The target is an acyl-CoA-binding protein from Comamonadaceae.

Target sequence: MSDLNTAFEAAKEAALNMSERPDNQTLLKLYGLYKQGAHGDNNEPKPGFTDFVASAKWNAWNQCKGMAQDDAKQQYIDMIQELL

Starting nanobody, numbered sequentially along its chain: QVQLVESGGGVVQTGDSLMLSCTVSGHTSSVKATGWFRQTPRKQREFVAAIDASGVLTIYGNSVKGRFTVSRDNAKNMVYLRMNSLKPEDTAVYFCAVALKLSIGLRRENKYDYWGQGTQVTVSS

This is the structural model for those sequences.
Amino acid sequence: MSDLNTAFEAAKEAALNMSERPDNQTLLKLYGLYKQGAHGDNNEPKPGFTDFVASAKWNAWNQCKGMAQDDAKQQYIDMIQELL
Amino acid sequence: QVQLVESGGGVVQTGDSLMLSCTVSGHTSSVKATGWFRQTPRKQREFVAAIDASGVLTIYGNSVKGRFTVSRDNAKNMVYLRMNSLKPEDTAVYFCAVALKLSIGLRRENKYDYWGQGTQVTVSS
Repeated sequence: MSDLNTAFEAAKEAALNMSERPDNQTLLKLYGLYKQGAHGDNNEPKPGFTDFVASAKWNAWNQCKGMAQDDAKQQYIDMIQELL
Repeated sequence: QVQLVESGGGVVQTGDSLMLSCTVSGHTSSVKATGWFRQTPRKQREFVAAIDASGVLTIYGNSVKGRFTVSRDNAKNMVYLRMNSLKPEDTAVYFCAVALKLSIGLRRENKYDYWGQGTQVTVSS
């Protein structure tokens, strides 16, 4: 496992185990960066507009479209380290 | 119960390097993060650095970023603070501390559950 991938997994584990939660905007940004880093561009169909949570998550991932996976991983790691 | 012992303090000259060690014992599997803080008589305790249990995530106080490095050896249950380019302003009692929860605000001392007794670092001009 590369050093970047090791750090990305550690940052994900830290996020899952935090005892306090960031605000919703921060959580959505983390979600988008995580999905972009792990999976690449969002190619999922947009959820129905009445599914507000699903739409917010889809939009957060979609805002990362075009970002290289390694860049998204690094931004995710940096953001987790700032929150600690 | 977790016990912490700092070592490596002493008197050094401006520009020197020094490495502090924190030996962690007891129920070490519950430790999620280890931090370093420092205290001078005139100021509140200042955050220096912290490292998570995996040794991968590190954070630093603004006054020491670029000069100090935190690291850990999990096989030995030790956490290290390597201090380079020391200045008289770095003179303080240095404490290590452990948090049993990984949480927002690990730069704040109230997030840490167990503390060492401290080791004195004195930097002469």

All structures and binding outcomes here come from computation, not from experiment.

## Step 1: G105L

G105L, in the binder's CDR3, makes the modelled interaction weaker. Leucine keeps glycine's backbone hydrogen bond with target Leu83, but the neighbouring binder residue Ile104 trades its contact with target Pro22 for new ones with Glu20 and Leu83. A side chain here may push the loop into a poorer fit. The starting design remains the reference.

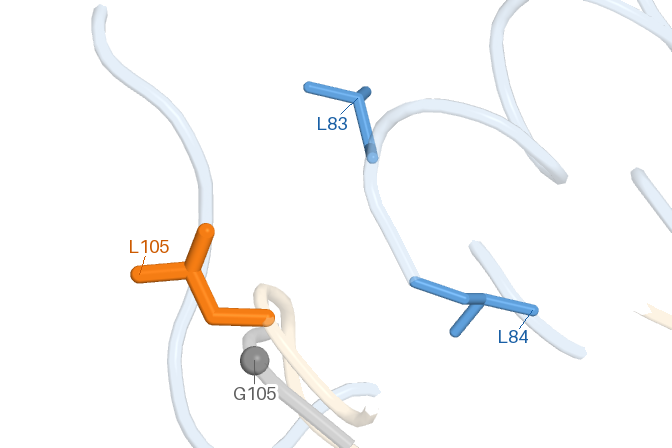
G105L beside target Leu83 and Leu84, with the old side chain in gray, the new one in orange and target residues in blue. These views use one predicted model apiece and draw its polar contacts as dashes; a bond that most other predictions lack is treated as absent in the text.

## Step 2: L57W

With L57W in CDR2, the modelled interaction gets weaker. Leucine lies against target Ala10, Ala11 and Gln81; tryptophan leaves Ala10 and adds Ala14, Ile80 and Leu84. Meanwhile, binder Val56 loses target Ala7, and binder Ile59 loses target Gln81. The large ring seems to spread at its neighbours' expense, and the change is dropped.

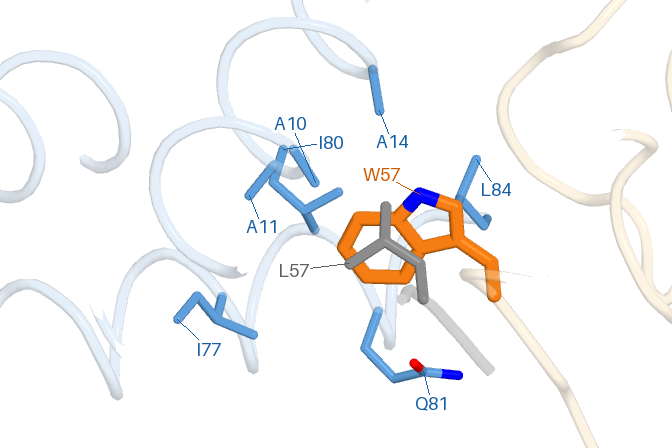
L57W among target Ala10, Ala11, Ala14, Ile80, Gln81 and Leu84.

## Step 3: L57H+L102A

L57H+L102A leaves the modelled interaction much weaker and is discarded. In the reference, binder Leu57 covers target Ala10, Ala11 and Gln81, while Leu102 in CDR3 covers target Ala14 and Leu84. The variant cannot be placed reliably, so its contacts are unknown. Poorer hydrophobic packing is plausible, but neither change can be singled out.

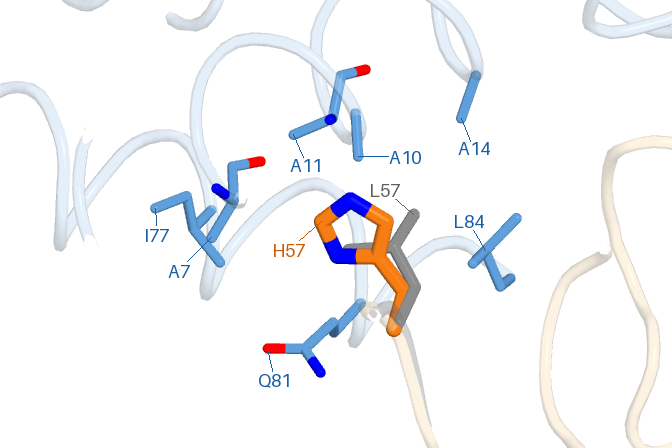
L57H, laid onto the reference pose, near target Ala10, Ala11 and Gln81.

## Step 4: L57I

The modelled interaction gets stronger with L57I, which becomes the reference. Isoleucine keeps leucine's contacts with target Ala10 and Ala11 and gives up Gln81. The contacts alone do not explain the gain, though a hydrophobic side chain branching nearer the backbone may fit these small helical residues better.

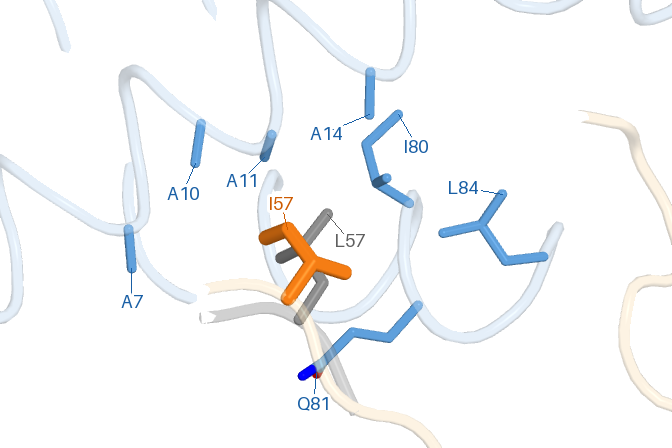
L57I with target Ala10, Ala11, Ala14 and Gln81.

## Step 5: I59H

I59H in CDR2 weakens the modelled interaction. Isoleucine rests on target Gln81 and Leu84, whereas histidine hydrogen-bonds to their backbones and touches Glu82. Binder Arg107 loses its own bonds to those same backbones, and binder Val56 leaves target Thr6. Histidine may be competing with the arginine, at a cost that new packing elsewhere does not repay. Ile59 stays.

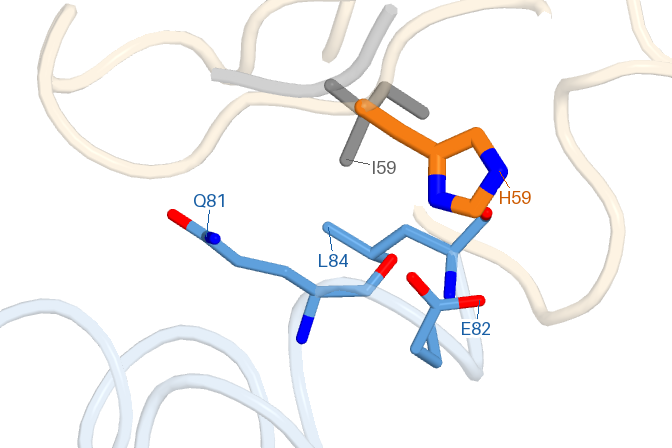
I59H next to target Gln81, Glu82 and Leu84.

## Step 6: S103L+R107K

After S103L+R107K, both in CDR3, the modelled interaction is much weaker. Binder Leu103 settles against target Ser19, which serine only grazes, but Lys107 holds no lasting contact in place of arginine's bonds to target Gln81 and Leu84. Binder Leu102 also loses a bond to target Ser19. Lysine may lack the reach and branched hydrogen-bonding tip needed here, although the pair confounds the cause. Neither change is kept.

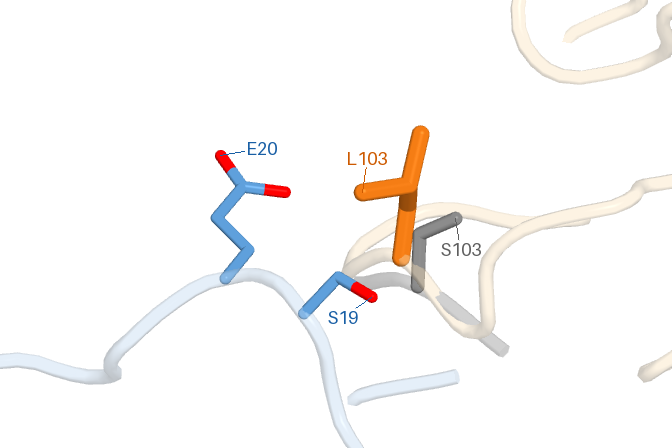
S103L beside target Ser19 and Glu20.

## Step 7: V56I

V56I in CDR2 makes the modelled interaction stronger and joins L57I in the reference. Like valine, isoleucine sits on target Thr6, Ala7 and Ala10, and its extra carbon may cover that helical surface more snugly. New hydrogen bonds in CDR3 could also contribute: binder Ser103 to target Ser19, and the backbone of binder Ile104 to target Glu20.

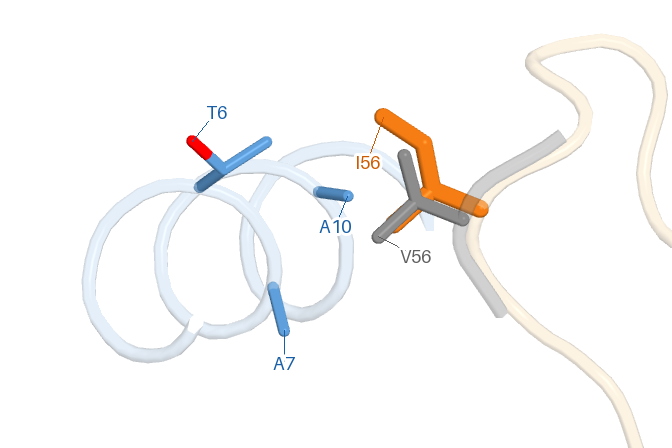
V56I against target Thr6, Ala7 and Ala10.

## Step 8: I59R+L102E

A much weaker modelled interaction follows I59R+L102E, so the reference stands. Binder Ile59 and Leu102 both contact target Leu84 in the reference, with the former also on Gln81 and the latter on Ala14. No dependable arrangement emerges for the variant. Burying charges at these packing sites is probably costly, though each change's share is unknown.

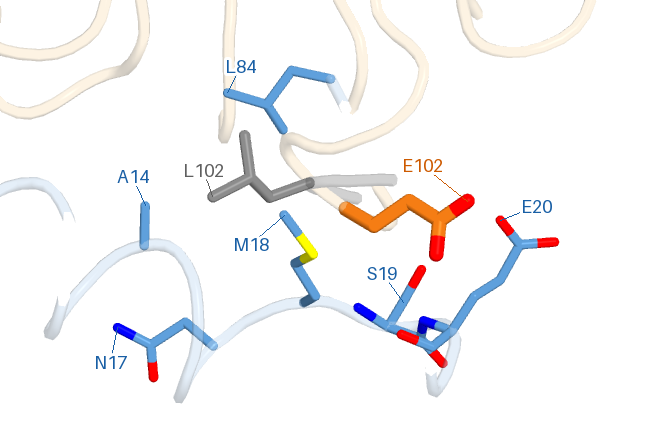
L102E, laid onto the reference pose, near target Ala14, Ser19, Glu20 and Leu84.

## Step 9: L102V

With L102V, the modelled interaction weakens. Valine preserves the backbone bonds to target Ser19 and the contact with Ala14, but touches Met18 instead of Leu84. Binder Ile104 also loses its bond to target Glu20. Valine appears too short to span target Ala14 and Leu84, and leucine is retained.

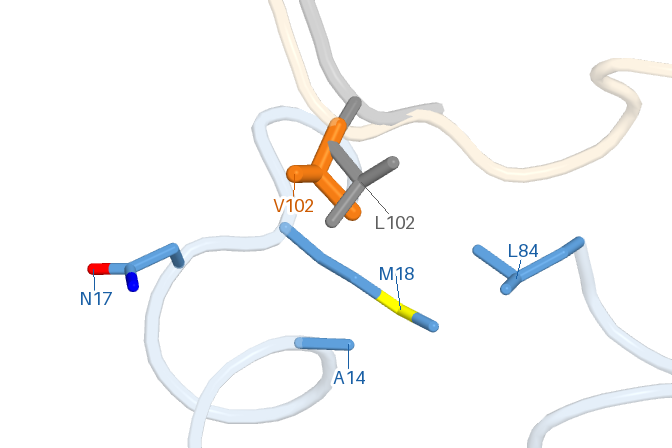
L102V among target Ala14, Asn17, Met18 and Leu84.

## Step 10: K111A

K111A in CDR3 makes the modelled interaction much weaker. Lysine forms a salt bridge with target Glu20, while alanine finds no stable partner. The hydrogen bonds from binder Ser103 and Ile104 to target Ser19 and Glu20 disappear too, suggesting that the charge pair helps hold CDR3 against this target loop. Lys111 stays.

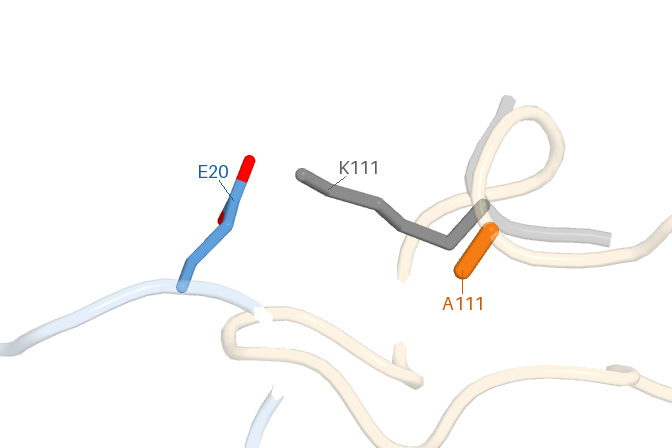
K111A opposite target Glu20.

## Step 11: T58Q

The modelled interaction gets much weaker with T58Q in CDR2, and the change is dropped. Glutamine retains threonine's backbone hydrogen bond to target Gln81, so local contacts do not explain the result. Over in CDR3, binder Ser103 and Ile104 lose their bonds to target Ser19 and Glu20, which may point to an indirect effect.

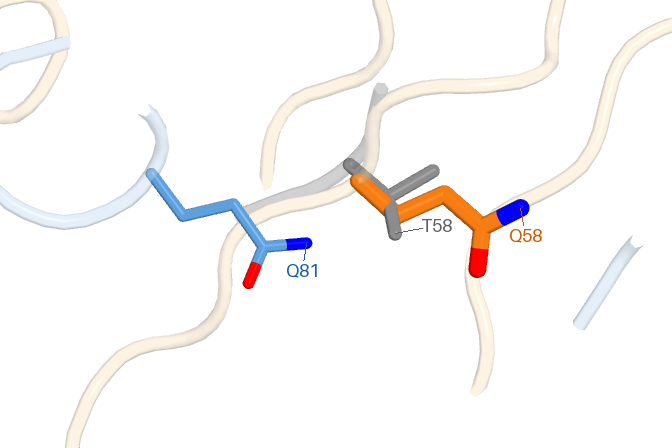
T58Q beside target Gln81.

## Step 12: S103P+L106M

S103P+L106M greatly weakens the modelled interaction and is set aside. In the reference's CDR3, Ser103 hydrogen-bonds to target Ser19 and Leu106 leans on target Leu84. The variant's placement is too uncertain to read contacts from. Proline removes the hydroxyl and constrains the backbone, which could distort the loop, but methionine may contribute as well.

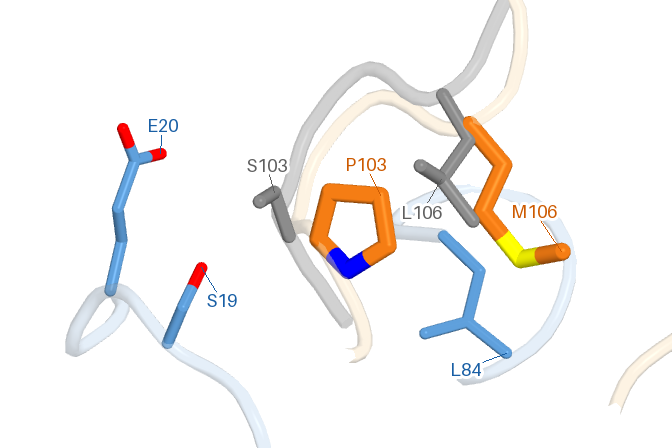
S103P+L106M with target Ser19, Glu20 and Leu84.

## Step 13: I104H

Under I104H, the modelled interaction becomes much weaker. Histidine still touches and hydrogen-bonds to target Glu20, but isoleucine's contact with target Pro22 is gone, as is the bond from binder Ser103 to target Ser19. A polar ring probably suits the nonpolar proline surface less well than an aliphatic chain does. The reference is unchanged.

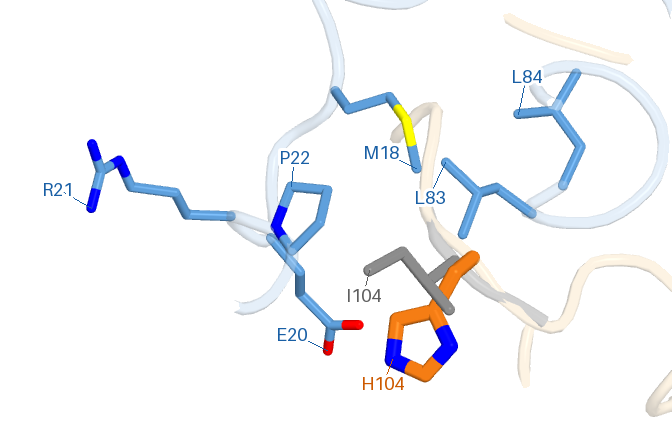
I104H among target Met18, Glu20, Pro22 and Leu83.

## Step 14: S103H+I104M

S103H+I104M gives a stronger modelled interaction, and both changes enter the reference. Binder His103 keeps a hydrogen bond to target Ser19 and adds bonding and packing with Glu20. Binder Met104 preserves the contacts with target Glu20 and Pro22 while extending to Met18 and Leu83. Nearby, binder Leu102 gains target Asn17 and loses a bond to Ser19. A longer polar residue beside a flexible hydrophobic one seems to match this mixed surface, though the credit belongs to the pair.

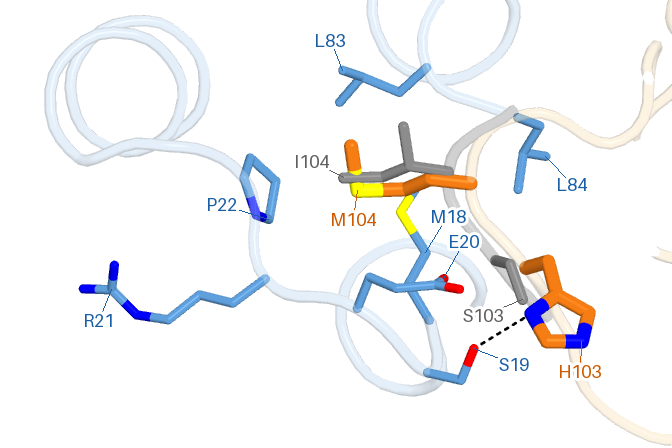
S103H+I104M with target Met18, Ser19, Glu20, Pro22 and Leu83.

## Step 15: S54E+L106V

The modelled interaction is much weaker after S54E+L106V, and neither change is kept. In the reference, Ser54 in CDR2 only brushes target Ala10, and binder Leu106 rests on target Leu84. The variant yields no trustworthy placement. A charge near the alanine-rich helix, a shorter reach toward Leu84, or both could be responsible.

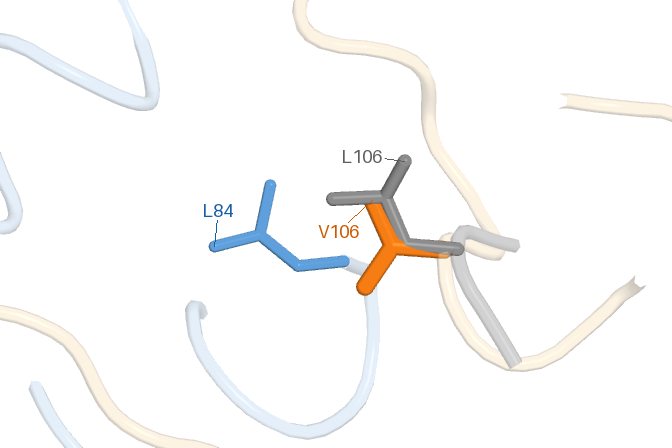
L106V beside target Leu84.

## Step 16: I56K+G105V

I56K+G105V makes the modelled interaction far weaker, leaving the reference in place. Lysine holds target Ala10 but loses isoleucine's contacts with Thr6 and Ala7. Binder Val105 keeps the backbone bond with target Leu83, yet binder Arg107 lets go of target Gln81 and Leu84. Both poorer helix coverage and a crowded CDR3 are possible causes.

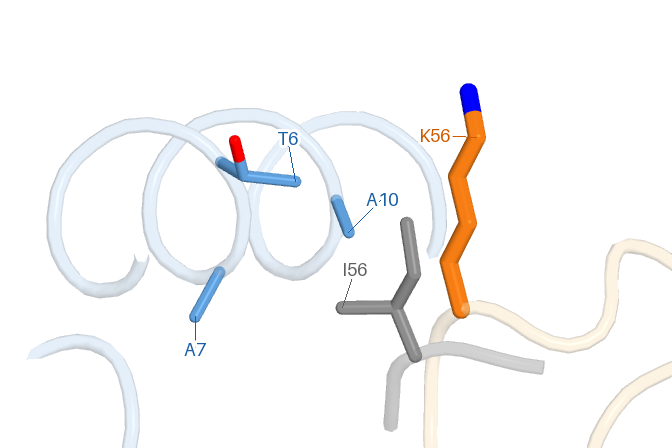
I56K against target Thr6, Ala7 and Ala10.

## Step 17: G105S+R107L

With G105S+R107L, the modelled interaction gets much weaker, and the pair is discarded. Serine retains the backbone bond with target Leu83. Leucine's side chain cannot replace arginine's hydrogen bonds to target Gln81 and Leu84, and merely skims the latter. Binder Ile59 also loses target Gln81. The missing bonds are a likely cause, although replacing glycine may matter too.

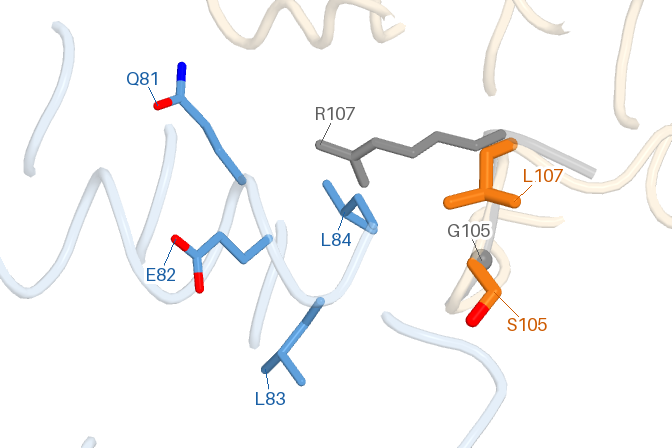
G105S+R107L near target Gln81, Glu82, Leu83 and Leu84.

## What the predictions favor

The best design carries V56I+L57I+S103H+I104M. Its modelled interaction is much stronger than the starting design's, and its interface is predicted with confidence.

Final sequence: QVQLVESGGGVVQTGDSLMLSCTVSGHTSSVKATGWFRQTPRKQREFVAAIDASGIITIYGNSVKGRFTVSRDNAKNMVYLRMNSLKPEDTAVYFCAVALKLHMGLRRENKYDYWGQGTQVTVSS

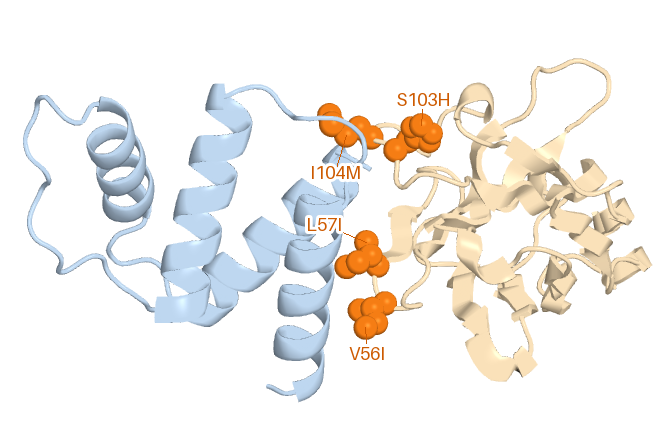
The whole final complex, with the target in pale blue, the binder in pale orange and the side chains that differ from the start as orange spheres.

On the target's helices, the predictions favor medium-sized aliphatic side chains from CDR2: binder Ile56 and Ile57 over target Thr6, Ala7, Ala10 and Ala11, and binder Ile59 against target Gln81 and the terminal Leu84. Between them, binder Thr58 is preferred to glutamine, even though it bonds through its backbone.

Around the target loop from Met18 to Pro22, they favor mixed chemistry from CDR3. Binder Leu102 is long enough to span target Ala14 and Leu84, polar His103 pairs with flexible, hydrophobic Met104, and Lys111 supplies a positive charge for target Glu20. At the target's C-terminus, the preferred binder residues are a small Gly105, a hydrophobic Leu106 and a backbone-bonding Arg107, though the evidence for the last two comes only from paired changes.

In the binder, the predictions argue against a bulky ring at 57, histidine at 59 or 104, a shorter side chain at 102, added bulk at 105 and loss of the charge at 111. Charged residues at the packing positions 56, 59 and 102 also look unfavorable, although none is tested alone.